Substitutions in a nanobody against a Flavobacterium DUF5655 protein

The surface this nanobody covers on its target, a DUF5655 domain-containing protein from Flavobacterium, takes in a helix, several strands and the loops beside them, and is rich in aromatic side chains.

Target sequence: MTRKEHWKNQLNNYTELIEKYKWKQEPMLELVKLFLTNGISELFFPSNSHAALGLSKFANYPLRTEHNMVFISYDQDEDIFKIYFYRGKKNDWLFKKETTVVEDKDINRIKYWLNLI

Starting nanobody: QVQLQESGGGLVQAGESLRLSCAASGGTLSSYDMGWFRQAPGKEREFVASIGSIIGNTYAMDFVKGRFTISRDNSKNTLYLQMNSLKPEDTAVYYCAALGGRLPWLREEDVDYWGQGTQVTVSS

Predicted structure:
């Protein structure tokens, strides 16, 4: 499965959560759409942990979890994005950020983190 | 091979609480997205609640939201479901599940390992 096909699957997966399962995950679907147009989808592979979107330089489990990743979830009860910066080689979280809107500064930090390998 | 064994089911009165446990062996629970499913007599098995492997995020279906809480204790390699304010419609066999980390994971086909189930019966 190509990187492009993986990203298309993310659109389908969040659409199904919203339409079939009635989860209030529209903000995640819009975020995936943004990543398809702002270049993130050409740089990184998507994955999932639960309903969280994972970003990595590596396509495959478990290799991707041995390196830096970013996970983004939308807490639909609090109406807030939670962005987790994961240190795979240390097997821990360095930093979590909460934001109502994922902005360009967040995108830049995500790119920086994922490139630190 | 991960093996999952549920416990803590039983017969209770409406309004009471139960805590289900799911002990894992042959693997590390924290390496999987974990979930609880249930199957009432004559119905399809349905998703109840789940917890993410890496960031520990949780979700629960609306029909149990506010009443059921999923949690894990990695030191005991055990998943829990705290079930409060039980209703007769919660009567079902409850299954522990280890999930493959793919969306949508709310389907039975996305489960990599199943427990054997524990019966919960809520009398009116």
């Amino acid at each position: 499965m190509t990187r492009k096909e993986h990203w298309k699957n993310q659109l389908n997966n969040y659409t199904e959560l919203i339409e079939k399962y009635k989860w209030k995950q529209e903000p995640m679907l819009e975020l995936v759409k943004l990543f398809l147009t702002n270049g993130i989808s050409e740089l990184f592979f998507p994955s999932n942990s639960h309903a969280a979107l994972g970003l990595s330089k590596f396509a495959n489990y478990p290799l991707r979890t041995e390196h830096n990743m970013v996970f983004i979830s939308y807490d639909q009860d609090e109406d807030i994005f939670k962005i987790y910066f994961y240190r795979g080689k240390k097997n821990d979280w360095l930093f979590k950020k909460e934001t109502t809107v994922v902005e360009d500064k967040d995108i830049n930090r995500i790119k920086y983190w994922l490139n630190l390998i | 091979q991960v093996q999952l064994q549920e416990s803590g089911g039983g017969l209770v009165q409406a309004g009471e609480s139960l805590r289900l446990s799911c002990a894992a062996s042959g693997g590390t629970l924290s390496s999987y997205d974990m979930g609880w499913f249930r199957q009432a007599p004559g119905k399809e098995r349905e998703f109840v609640a789940s917890i993410g492997s890496i960031i520990g995020n949780t979700y629960a279906m609306d029909f149990v939201k506010g009443r059921f809480t999923i949690s894990r204790d990695n030191s005991k390699n055990t998943l829990y479901l705290q079930m409060n304010s039980l209703k007769p419609e919660d009567t079902a066999v409850y299954y522990c599940a280890a999930l493959g980390g793919r969306l949508p994971w709310l389907r039975e086909e996305d489960v990599d390992y199943w427990g054997q189930g524990t019966q919960v019966t809520v009398s009116s």

Residues are numbered sequentially along each chain, without an antibody numbering scheme. All structures and outcomes here are computed predictions, and none has been checked by experiment.

At the start, binder D33, S50, N57 and W105 surround target H50. In CDR2, I54 and I55 lie on target aromatics including F71 and W93, while Y59 meets target W23. CDR3 reaches target N13, Y21 and W23. Every substitution is in the binder, and each mutant is compared with the template, the best design so far.

With S50R, S53N and Y59V, predicted affinity decreases. Binder S50 hydrogen-bonds to target H50, S53 grazes target S49, and Y59 rests on target W23, all from CDR2. The mutant cannot be placed reliably on the target. Arginine may be too large for the serine's place, although the three substitutions cannot be separated.

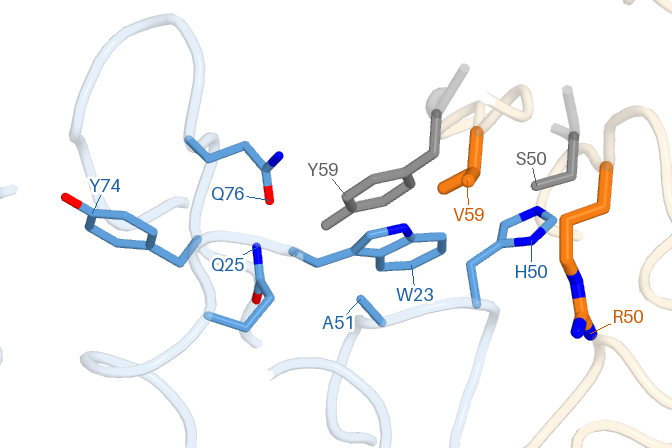
Y59V and S50R near target W23, H50 and A51, with old side chains gray, new ones orange and target residues blue. In every panel, a dashed line is a polar contact in that particular model; the description keeps to bonds found in a majority of the models.

The modelled grip of the P104F, W105K mutant neither tightens nor loosens. In CDR3, position 104 trades target N13 for H50, while lysine gives up the tryptophan's contacts with target W23 and H50. Binder N57 gains a hydrogen bond to the backbone of target S49. Gains may offset losses, and the template stays.

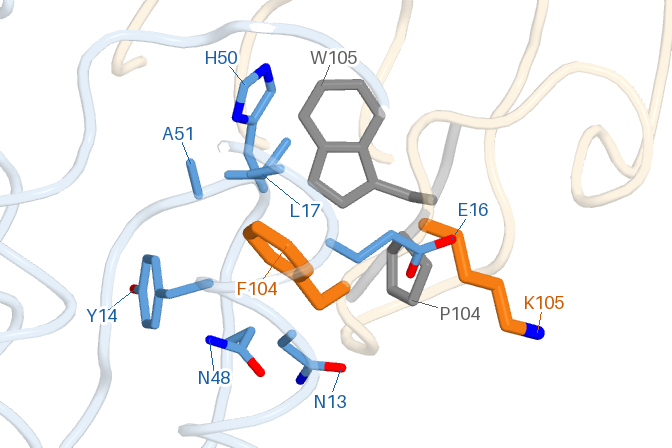
P104F and W105K near target N13, L17 and H50.

Should L106S be adopted, the target is expected to be held more weakly. This CDR3 leucine lies against target Y21 and W23, and with serine no dependable binding position emerges. A small polar side chain probably cannot cover those rings as leucine does.

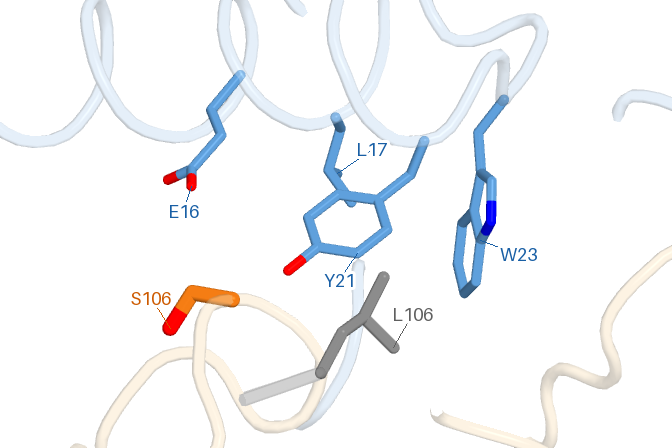
L106S beside target L17, Y21 and W23.

Together, I54K, Y59T and L106I are predicted to leave the binder about as able to bind. Lysine keeps target F71 but loses W93, threonine touches target W23 and H50, and isoleucine preserves the contacts with target Y21 and W23. This supports the idea that position 106 needs hydrophobic bulk more than leucine itself. The template is unchanged.

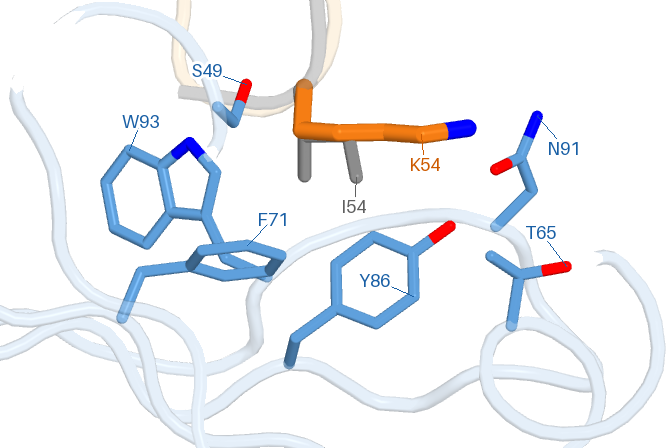
I54K near target F71, Y86 and W93.

D33E, S50E and R107K likely make a looser binder. Binder D33, in CDR1, hydrogen-bonds to the backbone of target H50, binder S50 bonds to the same histidine, and R107 only brushes target Y21. The mutant's placement is uncertain. Longer acidic side chains may crowd the histidine and repel each other, so the template retains the short ones.

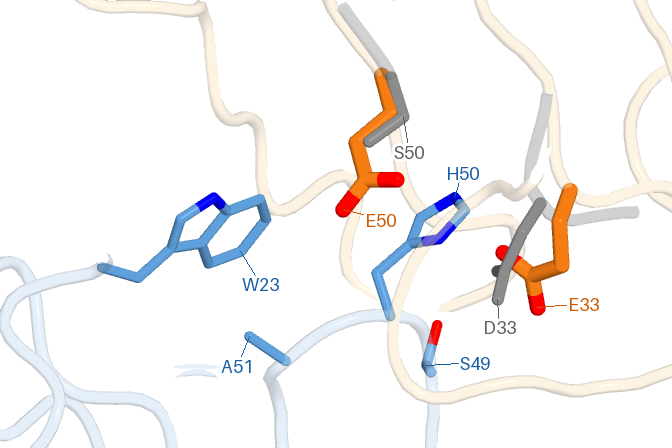
D33E and S50E around target S49, H50 and A51.

G52K with Y59P produces much looser predicted binding. Binder G52 sits at the edge of contact with target S49 and H50, and Y59 covers target W23. No trustworthy complex is found. Lysine may lack room where glycine fits, and proline could distort the CDR2 backbone; either might account for the loss.

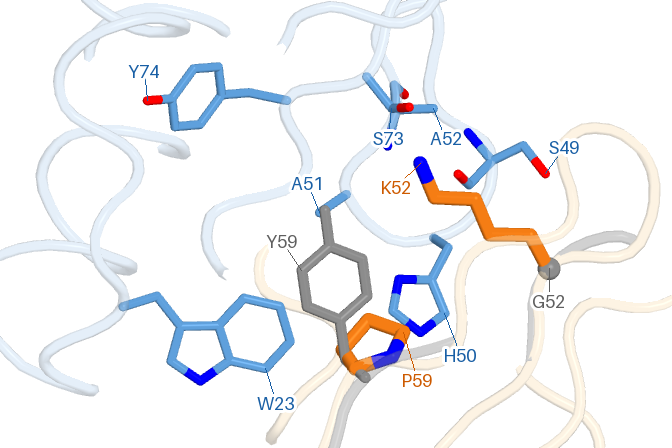
Y59P and G52K, laid onto the earlier design's pose, near target W23, S49 and H50.

Following Y59M, computed affinity is maintained. Methionine keeps the tyrosine's contact with target W23, adds one with H50, and hydrogen-bonds to that histidine through its own backbone. A ring seems dispensable at position 59, but with no clear gain the template keeps tyrosine.

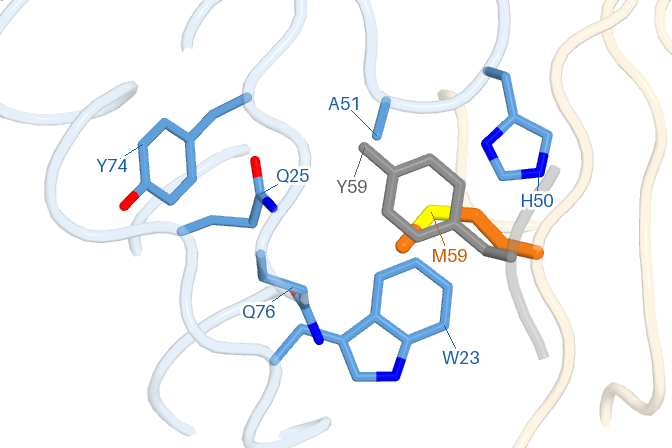
Y59M beside target W23, H50 and A51.

The predicted grip of the Y59L, R107F mutant loosens. Binder Y59 contacts target W23 and R107 skirts target Y21, but the mutant has no well-defined position from which to read new contacts. One substitution removes a ring and the other a charge, and neither can be blamed alone. The template stands.

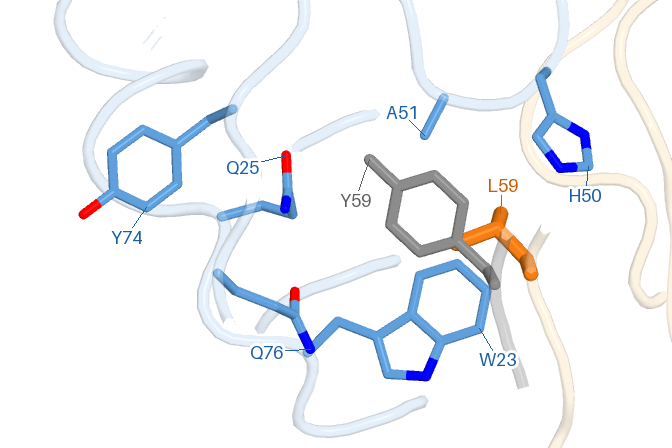
Y59L near target W23, H50 and A51.

Should P104M and W105G be adopted, the model has the target held more tightly. Where proline touched only target N13, methionine also reaches Y14, L17 and N48, and its backbone hydrogen-bonds to target H50. Glycine surrenders the tryptophan's packing on target W23 and H50, while framework residues F47 and M61 arrive at target W23 and Y21. A flexible hydrophobic side chain and a less constrained loop plausibly let CDR3 settle against the helix. The pair enters the template.

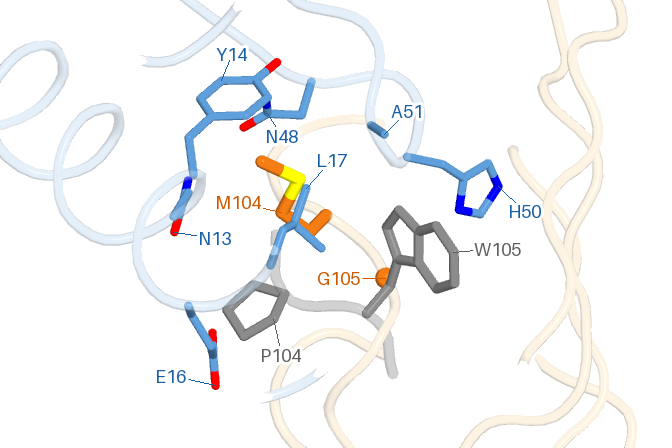
P104M and W105G near target N13, Y14, L17, N48 and H50.

L103Y is predicted to leave the binder far better able to bind. Yet the leucine only grazes target N48 and H50, and the tyrosine only grazes N48, so the local contacts do not explain the gain. Elsewhere, binder I54, I55 and M104 pick up target T65, L94 and H50 respectively, which hints at an indirect effect on how the loops sit. Y103 is carried forward.

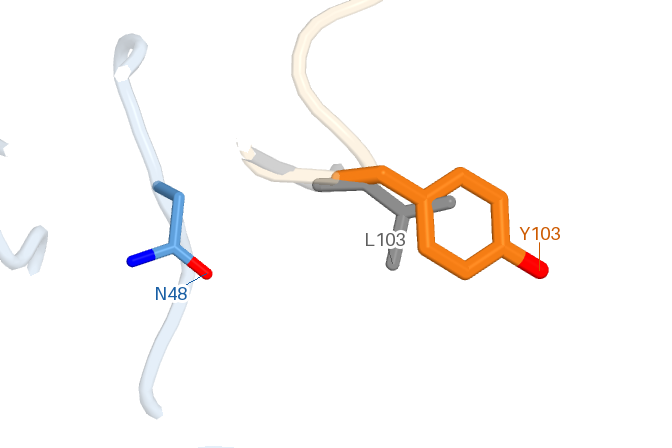
L103Y next to target N48.

Y59L, R102E and G105I likely make a tighter binder. In the template, binder R102 sits near target R64, a like charge; glutamate instead forms a salt bridge with it and lies against target Y61. Isoleucine at 105 reaches target L17 and Y21, which glycine did not. Leucine at 59 keeps target W23, H50 and A51, though it loses the tyrosine's hydrogen bond to the backbone of target A52. The binder shifts, with its G52 and N57 gaining hydrogen bonds to target H50 and its D33 leaving target S49. Charge pairing and added hydrophobic contact may both help. All three join the template, including the leucine that earlier appeared in a weaker mutant.

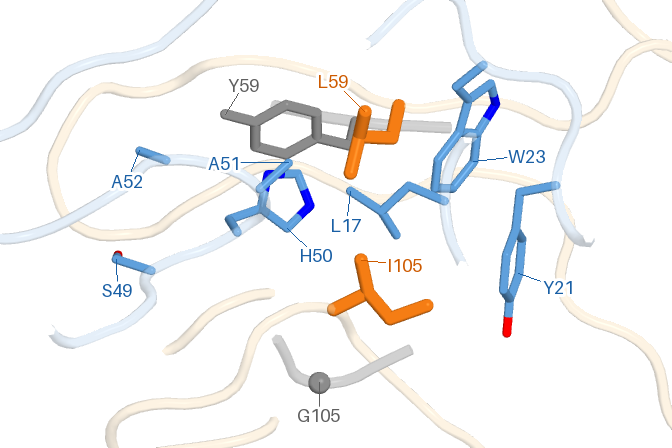
Y59L and G105I near target L17, Y21, W23 and H50.

L59Y, E102I and Y103S produce much looser computed binding than the template. Isoleucine still touches target Y61 but cannot form the salt bridge to R64. Serine loses the main-chain hydrogen bonds that binder Y103 now makes with target N48 and H50, and tyrosine at 59 loses target A51. The damage may be shared among them, and none is kept.

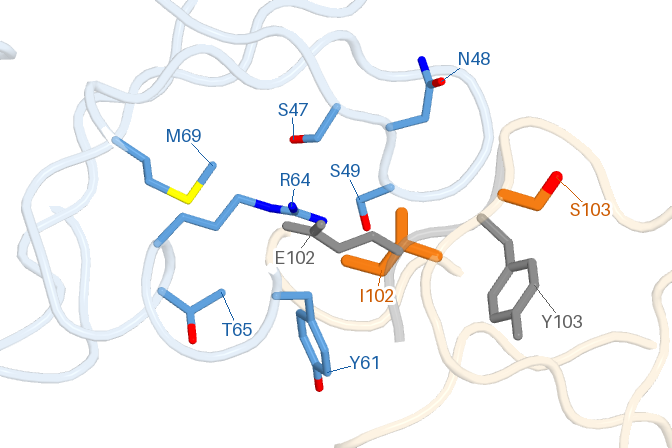
E102I and Y103S near target N48, Y61 and R64.

Following L59I, predicted affinity decreases sharply. Isoleucine retains target W23 and H50 but loses A51. Binder F47 also leaves target W23, and binder N57 loses its backbone bond to target H50. Since the two side chains are isomers, shape is the likely cause: branching next to the backbone seems to fit poorly in this template, although branched threonine was tolerated in the starting design. Leucine stays.

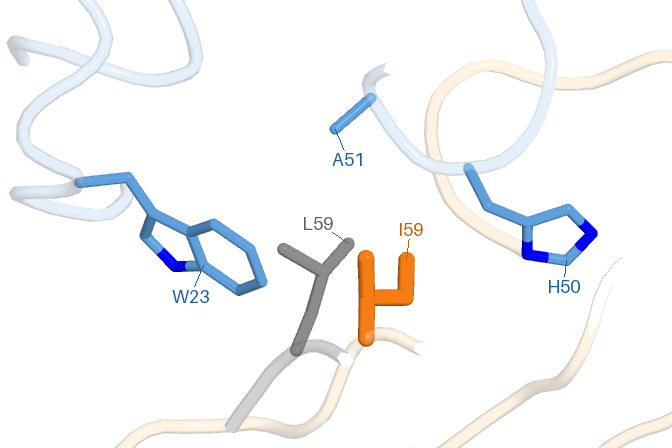
L59I against target W23, H50 and A51.

The modelled grip of the M104P mutant loosens. Proline keeps target N13 and N48 but gives up packing against Y14, L17 and A51. The main-chain bond to target H50 also disappears, as might be expected of a residue with no amide hydrogen. This isolated reversal shows that methionine contributes to the prediction, and it remains in the template.

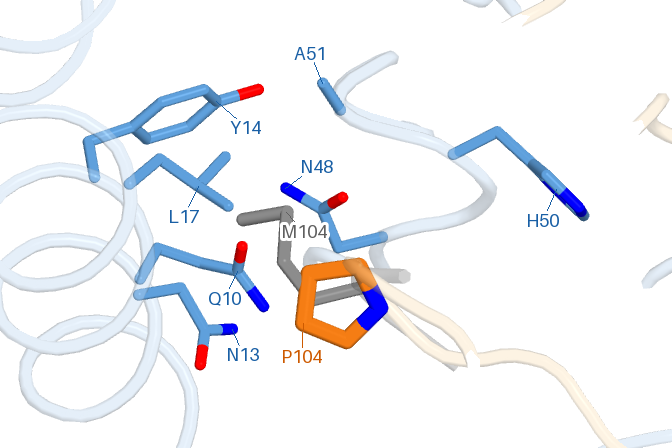
M104P near target N13, Y14, L17 and H50.

Should I54S, L59Y and I105A be adopted, the target is expected to be held far more weakly. Serine keeps target F71 but loses Y86, and alanine no longer reaches target L17 or Y21. Tyrosine touches the same residues as leucine, yet binder G52 and N57 lose hydrogen bonds to target H50. Reduced hydrophobic cover and a disturbed CDR2 could both contribute. The template is retained.

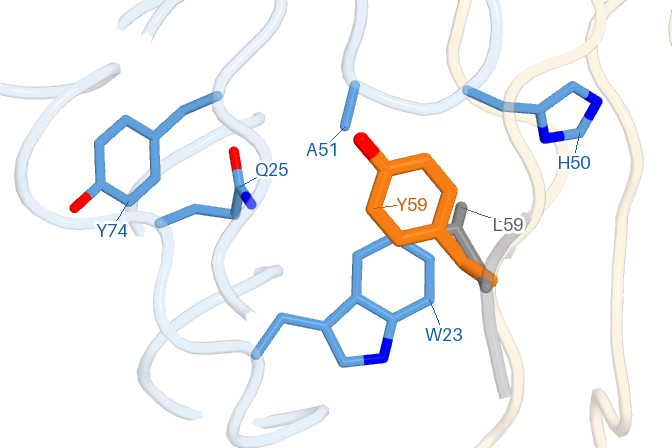
L59Y near target W23, H50 and A51.

D33S, I55V and Y103H are predicted to leave the binder just as able to bind. Serine has less contact with target H50 than aspartate, valine still meets target Y84, and histidine preserves the main-chain bonds to target N48 and H50. Another ring therefore appears acceptable at 103. With no clear benefit, the template does not change.

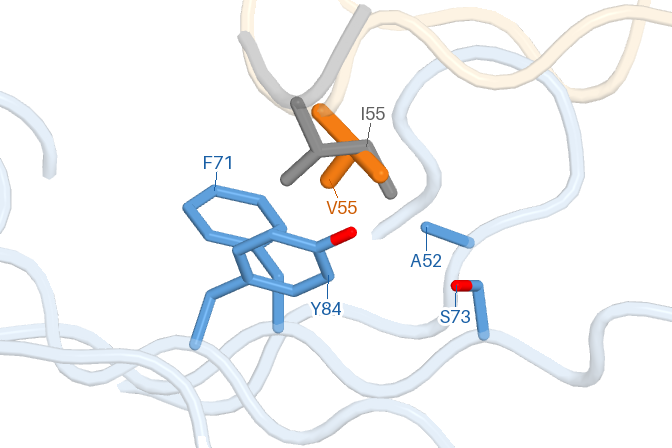
I55V near target F71 and Y84.

I54T, I55A and T58N likely make a much looser binder. Threonine exchanges packing on target F71 and Y86 for hydrogen bonds to target S49 and Y86. Alanine still touches target Y84, while position 58 loses its faint contact with target H50. Binder G52 and N57 also lose bonds to that histidine. The new polar contacts apparently fail to compensate, and the mutant is set aside.

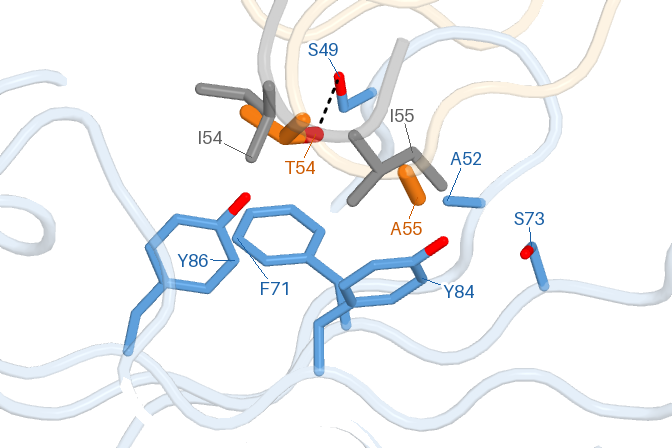
I54T and I55A near target S49, F71, Y84 and Y86.

The best design overall is the template formed by the Y59L, R102E, G105I mutant. Relative to the start it carries Y59L, R102E, L103Y, P104M and W105I. It is predicted to bind far better, with a confidently modelled interface.

Final sequence: QVQLQESGGGLVQAGESLRLSCAASGGTLSSYDMGWFRQAPGKEREFVASIGSIIGNTLAMDFVKGRFTISRDNSKNTLYLQMNSLKPEDTAVYYCAALGGEYMILREEDVDYWGQGTQVTVSS

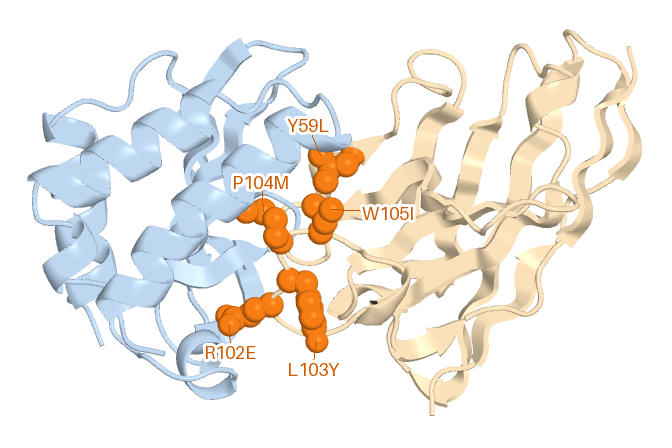
The final complex, with the target pale blue, the binder pale orange and side chains that differ from the start as orange spheres.

The predictions favor a binder organized around target H50, with small S50 and G52 beside it and hydrogen bonds from N57 and the CDR3 backbone. They favor leucine at binder position 59 against target W23, H50 and A51, and methionine at 104 reaching target N13, Y14 and L17. A ring is preferred at 103, though the reason is unclear. With less certainty, because these positions changed in groups, they favor glutamate at 102 opposite target R64, isoleucine at 105 against target L17 and Y21, and aliphatic side chains at 54 and 55 over target F71, Y84 and Y86.

They disfavor isoleucine at 59 and proline at 104 in the improved binder, and serine in place of the hydrophobic residue at 106 in the starting one. Long charged side chains at 50 or 52, and small polar ones at 54, appear only in mutants predicted to bind more weakly and are best treated with caution.